Side-chain swaps in a minibinder for nicotinamide-nucleotide amidase

The target is nicotinamide-nucleotide amidase from Actinomycetes.

Target sequence: MADAFELGERVGAAALGKGLRIAVAESLTSGVIASRLGAAAKSSDWFAGGVVAYAAEAKFRVLKVDPGPVANARCAVQMAKGCVQLLDVDLAVAVTGVGGPEPDEGHPPGTVYVAVSSAVGEVVDQHRFDGEPSEVVARATTAALEMLLAVAEKL

Starting binder: MVKYKKGESALSFFLRLVEYAVEEGVDVRVPLEDGEAILEIYKYGDRFKVYLFAEDEEMAKEFAREVKEKYKNVEVNKTVLMKLPNR

Folding the sequences together gives this model.
Amino acid sequence: MADAFELGERVGAAALGKGLRIAVAESLTSGVIASRLGAAAKSSDWFAGGVVAYAAEAKFRVLKVDPGPVANARCAVQMAKGCVQLLDVDLAVAVTGVGGPEPDEGHPPGTVYVAVSSAVGEVVDQHRFDGEPSEVVARATTAALEMLLAVAEKL
Amino acid sequence: MVKYKKGESALSFFLRLVEYAVEEGVDVRVPLEDGEAILEIYKYGDRFKVYLFAEDEEMAKEFAREVKEKYKNVEVNKTVLMKLPNR
């Protein structure tokens, strides 16, 4: 498993090679995904930035997520789609879930949904990560970057 | 509690989940193995919102058609997922 810095560099290389602009919509990861992408080489050429929609209301108001529960696949997909539209990019990755230590929305801690939206389609996965909240955030970051890279390479 | 029957299609299983959710007045969240489909059903007052995320476009279309035909209080949202290798 590549670390998040290496994955960020790979995403950037794919974006440059294919002429893609990329954004991110974060919740529990609190800007860590954006930090990894922003640190990558030539990020000003391909990385548009992102939204940290930590509170549910931020998801509804900024990313146009339908009001309701937020730790689910629907919310992750809507966050990604909303981010693409908001920032006018080719693809965006979104994460939402339960970082812990307490369960939420009927999910155990470590339940994380990751989605990518692009002009050619959407993908979404559900994960169950073990560990403390910081470990969940780190694993969610890696999973998001891996999915983002996989979609970028396929475009 | 609705469980997969031996040999049952994804379509049949998802339709039974919608029936269960509507009859019992409950939310449902079910991922399929390999990430090929996710079904989420949420109750909002006397109505339900159903979200199907599936790689199989033909199944997703038929699911949406059958649910809309059978239930007037259900909104169906389908998203055909792109396939990724080694997910």

Every structure and binding outcome here is a computer prediction, judged by a model's score for the interface, and none is measured.

What happens if the starting binder takes Tyr51→Gln, on its third strand, together with Arg87→Ala, at the end of its tail?

Prediction: Modelled affinity is far lower. Tyr51 normally hydrogen-bonds to the target's Asp66 and rests against its Arg74, while Arg87 forms a salt bridge with target Asp125. The mutant cannot be placed reliably on the target, so its contacts are unknown, and neither swap can be blamed alone.

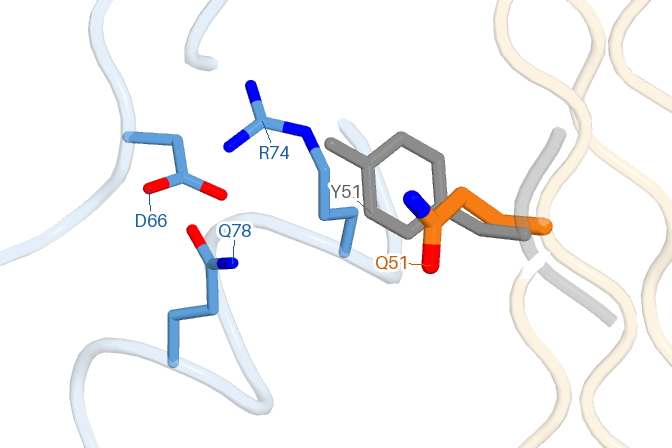
Tyr51→Gln, with the old side chain in gray, the new one in orange, and target residues Asp66, Arg74 and Gln78 in blue. Only one of the repeated predictions is pictured each time, with dashes for its possible hydrogen bonds; the discussion ignores those that don't recur across predictions.

What does Tyr51→Gln do by itself?

Prediction: It is predicted to bind more weakly than the start. Glutamine still lies against target Arg74 but loses the bond to Asp66. Nearby, binder Tyr42 and Tyr44 lose their contacts with target Pro69 and Pro67, respectively. The drop is smaller than for the double mutant, suggesting that removing Arg87 adds to the damage there.

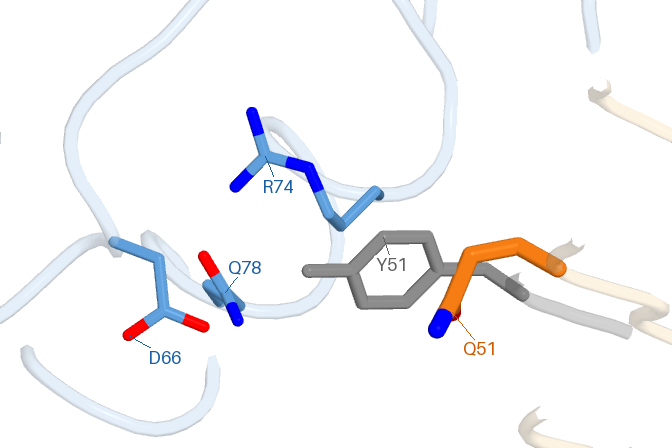
Tyr51→Gln beside target Asp66, Arg74 and Gln78.

How about Glu40→Leu, on the binder's second strand, with Arg87→Met?

Prediction: This mutant is far inferior to the start by the score. Glu40 sits against target Asn72 and Ala73 and hydrogen-bonds to the backbone of Ala73 and Arg74, where a helix begins. A carboxylate suits the exposed NH groups at such a spot. Leucine cannot accept those bonds, methionine cannot form the salt bridge to target Asp125, and no dependable binding arrangement emerges.

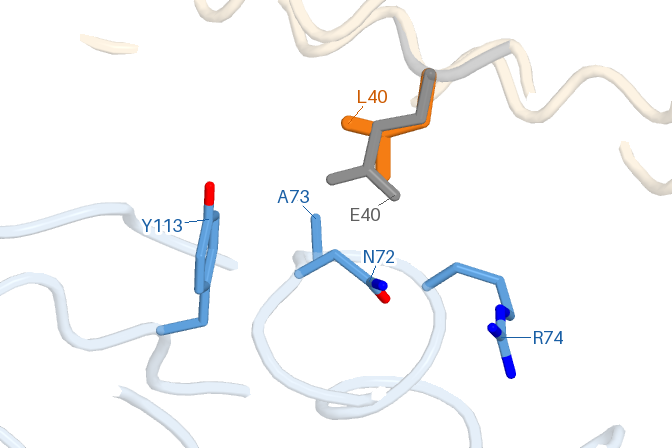
Glu40→Leu, laid onto the earlier design's pose, with target Asn72, Ala73, Arg74 and Tyr113.

Farther along that strand, what follows from Tyr42→Leu?

Prediction: Computed affinity is much lower, and the start remains the running best. The tyrosine lies against target Pro69 and Asn72 and hydrogen-bonds to the latter. With leucine, the binder's position becomes uncertain. Aromatic rings often stack well on proline, so the missing flat surface may be the cause.

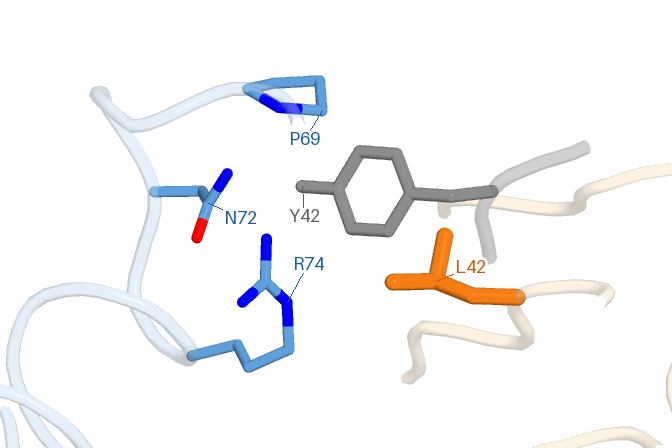
Tyr42→Leu near target Pro69, Asn72 and Arg74.

What if Arg29→Glu reverses a charge on the binder's first strand?

Prediction: The mutant is predicted to bind more tightly and becomes the running best. Arginine leans on target His107 and hydrogen-bonds both to it and to the backbone of Glu105. Glutamate keeps only a hydrogen bond to His107. A shorter, acidic partner may suit that histidine better, though the contacts alone do not explain the gain.

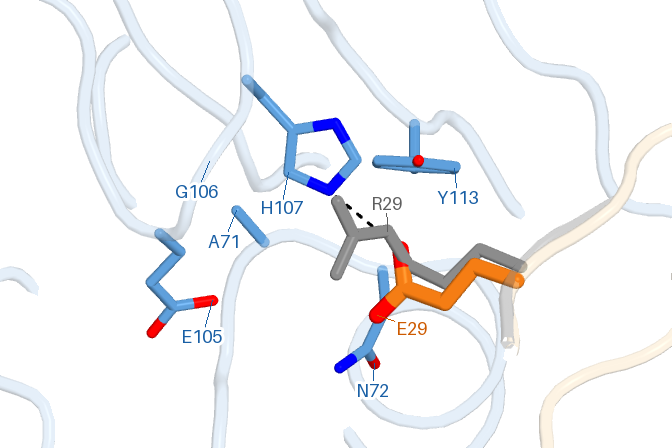
Arg29→Glu among target residues including Glu105, His107 and Tyr113.

With Glu29 in place, what comes of two loop swaps, Glu36→Ser and Met82→Leu?

Prediction: Predicted affinity is higher, and both swaps carry forward. Binder position 36 has no lasting contact with the target before or after. Leu82 keeps the backbone hydrogen bond to target Glu122 and the packing against Val120 and Gly121, but gives up methionine's reach to Val151 and Lys154. The less flexible leucine may suit this strand edge, but either swap could be responsible.

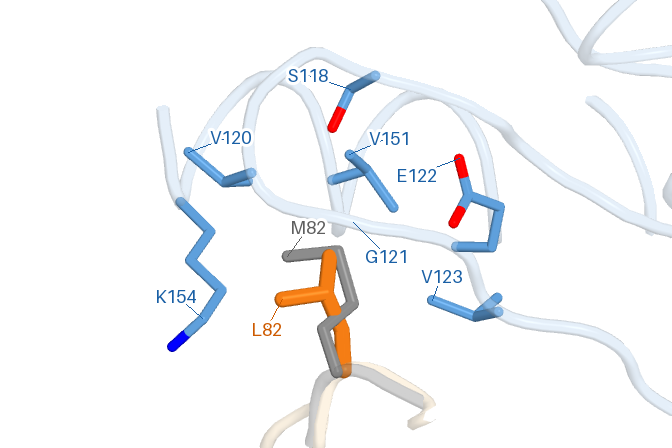
Met82→Leu with target residues including Val120, Gly121, Glu122, Val151 and Lys154.

How does the binder fare with Glu29→Ile and, in its tail, Lys83→Gln?

Prediction: By the score, it is far inferior to the running best. Isoleucine cannot make the hydrogen bond to target His107, and Gln83 loses lysine's glancing touch on target Lys154. The whole binder shifts, gaining contacts that include a salt bridge from its Lys49 to target Asp66, while its Ile38, Tyr42 and Leu81 come away from target Ala73, Asn72 and Val123, respectively. The new contacts apparently do not repay the losses.

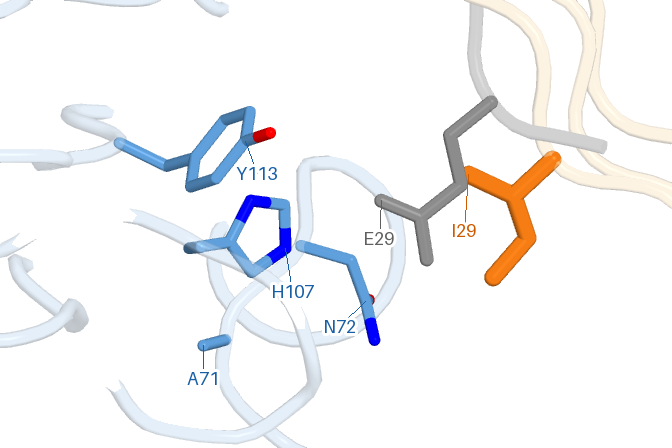
Glu29→Ile beside target Ala71, Asn72, His107 and Tyr113.

What about Glu40→Asp, which keeps the charge on a shorter side chain?

Prediction: It is expected to bind far more weakly. Aspartate only grazes target Asn72, Ala73 and Arg74, without the hydrogen bonds to their backbone, and binder Tyr44 loses its bond to target Pro67. Charge alone seems insufficient: the carboxylate probably needs glutamate's extra carbon to reach the helix.

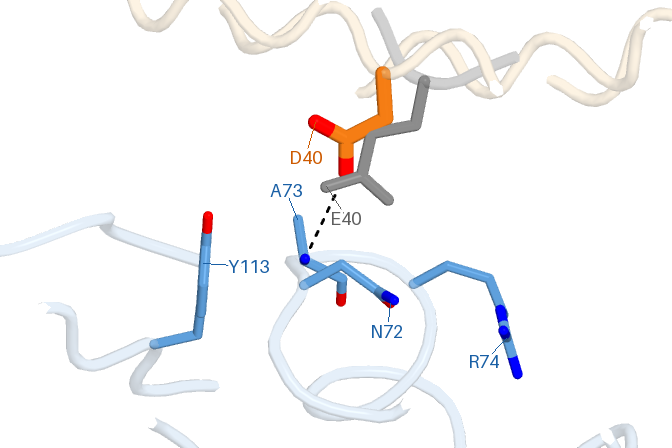
Glu40→Asp near target Asn72, Ala73, Arg74 and Tyr113.

And Glu40→Ile, a branched hydrocarbon at the same position?

Prediction: Modelled affinity is again far lower, and no trustworthy complex is found. Isoleucine offers no acceptor for the backbone NH groups of target Ala73 and Arg74, and might cut them off from water too. Since this swap comes alone, the loss belongs to position 40.

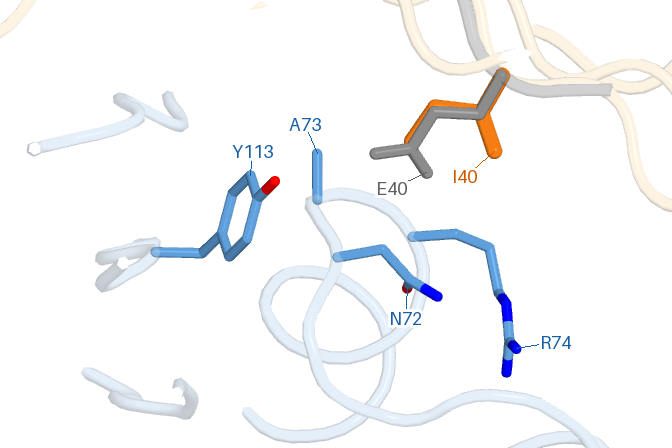
Glu40→Ile, overlaid on the earlier design's pose, with target Asn72, Ala73, Arg74 and Tyr113.

Back on the third strand, what does Tyr51→Glu do?

Prediction: Predicted affinity is about unchanged, and the running best keeps Tyr51. Like glutamine earlier, glutamate stays against target Arg74 while the bonds to target Asp66 and Pro67 disappear. This time binder Glu29 gains packing and a hydrogen bond with target Tyr113. That gain, or a negative charge near Arg74, may compensate, although the two swaps are tested in different backgrounds.

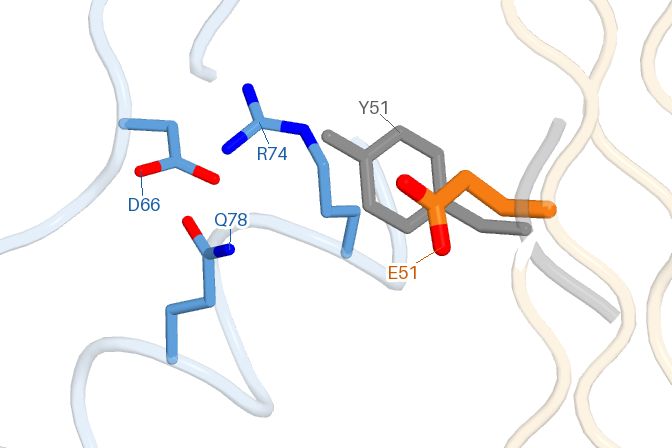
Tyr51→Glu beside target Asp66, Arg74 and Gln78.

Where does pairing Glu29→His with Leu82→Met lead?

Prediction: The pair is predicted to bind much more weakly. His29 touches target His107 without hydrogen-bonding to it. Met82 keeps the backbone bond to target Glu122 and regains Val151 and Lys154 but leaves Gly121, and binder Tyr44 loses its bond to target Pro67. The missing bond at position 29 is a plausible cause, but the two effects cannot be separated.

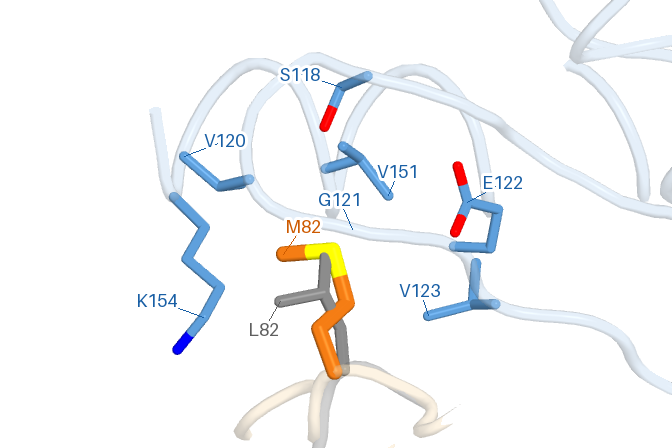
Leu82→Met with target residues including Val120, Gly121, Glu122, Val151 and Lys154.

What should we expect from Glu40→Ala plus Val80→Ile, on the binder's fourth strand?

Prediction: The mutant is far inferior by the score, and its placement is unreliable. Val80 only brushes target Glu122, whereas alanine removes the carboxylate that holds the backbone of target Ala73 and Arg74. Given the single swaps at position 40, alanine is the likelier cause.

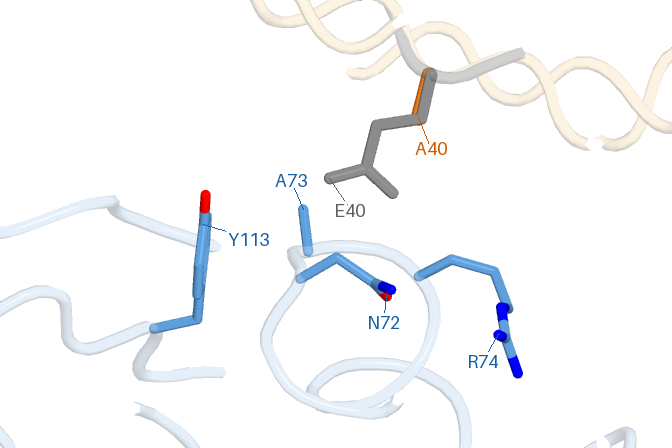
Glu40→Ala near target Asn72, Ala73, Arg74 and Tyr113.

What if two binder charges trade places, through Glu40→Arg and Arg87→Glu?

Prediction: Computed affinity is much lower. No convincing complex is available to inspect, but chemistry suggests two problems. Arg40 would bring positive charge to the start of a target helix, which favors negative charge, and Glu87 would face target Asp125 with repulsion in place of a salt bridge.

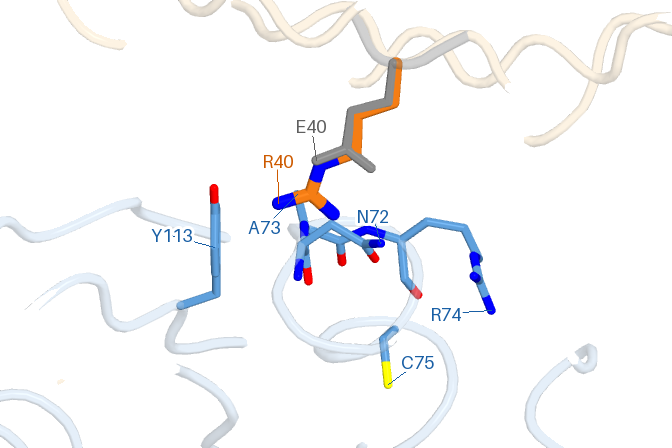
Glu40→Arg, set onto the earlier design's pose, with target residues including Asn72, Ala73 and Arg74.

How do Met1→Glu, at the binder's amino terminus, and Tyr42→Phe fare together?

Prediction: The mutant is superior by the score and becomes the running best. Position 1 makes no stable target contact in either form. Phe42 still lies against target Pro69 and Asn72, without the hydrogen bond, and binder Glu29 picks up packing and a hydrogen bond with target Tyr113. Set beside Tyr42→Leu, this suggests that the ring matters more than the hydroxyl, though neither swap can claim the gain alone.

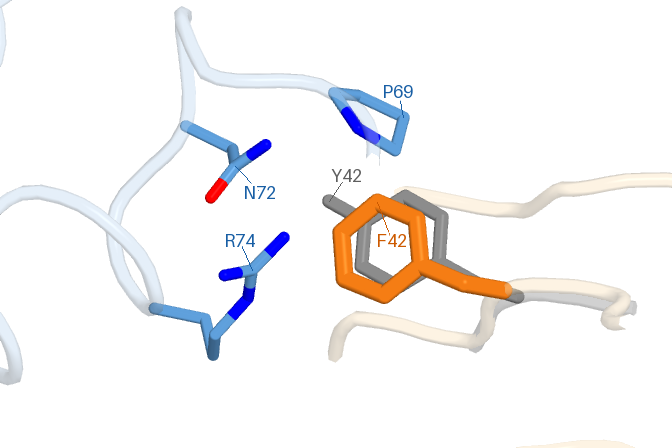
Tyr42→Phe beside target Pro69, Asn72 and Arg74.

On that design, what is the effect of Glu29→Gln with Leu82→Ala?

Prediction: It is predicted to bind far more weakly, so neither swap is kept. Gln29 holds the bond to target His107 but loses Tyr113. Ala82 merely skims target Val123, without leucine's packing along Val120 to Glu122 or the backbone bond to Glu122. A larger side chain may help hold that backbone pairing in place, though both swaps could contribute.

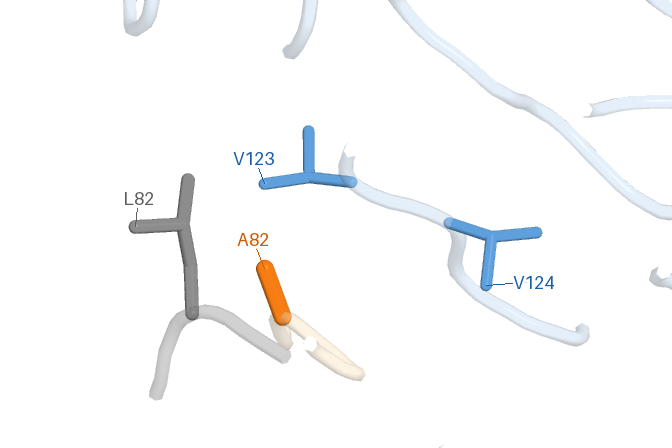
Leu82→Ala, with the old binder laid onto the new pose, near target Val123 and Val124.

The best design overall carries Met1→Glu, Arg29→Glu, Glu36→Ser, Tyr42→Phe and Met82→Leu. Its predicted affinity is far higher than that of the start, and its interface is modelled with confidence.

Final binder: EVKYKKGESALSFFLRLVEYAVEEGVDVEVPLEDGSAILEIFKYGDRFKVYLFAEDEEMAKEFAREVKEKYKNVEVNKTVLLKLPNR

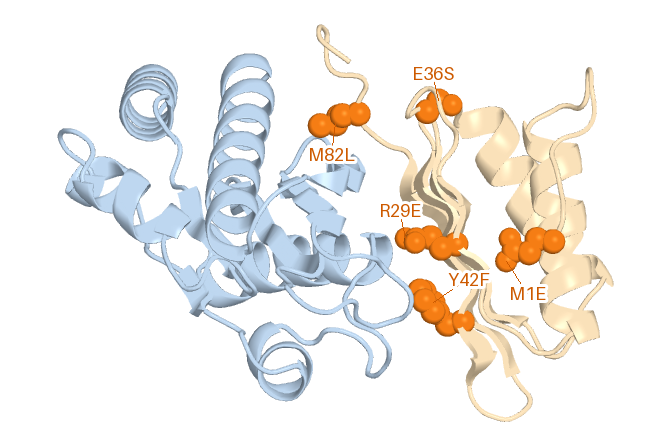
The final complex, with the target in pale blue, the binder in pale orange, and side chains that differ from the start as orange spheres.

What, then, does this target want from a binder? The predictions most clearly favor glutamate at binder position 40, reaching the backbone of target Ala73 and Arg74. They also favor an aromatic ring at 42 against target Pro69 and Asn72, and glutamate at 29 beside target His107 and Tyr113. At 51, next to target Arg74, tyrosine and glutamate fare similarly, while glutamine falls short of tyrosine.

In the tail, the favored design pairs the backbone of Leu82 with target Glu122 and keeps Arg87 opposite target Asp125, though neither position is tested alone. Binder Ile38, Phe53, Leu81 and Leu84 supply hydrophobic packing, and Tyr44 bonds to the target backbone, but none of these is varied. The predictions argue against shortening Glu40 or making it hydrophobic, and against replacing the ring at 42 with leucine. Less certainly, since the evidence comes from paired swaps, they also discourage giving up Glu29, shrinking Leu82 or removing the positive charge at 87.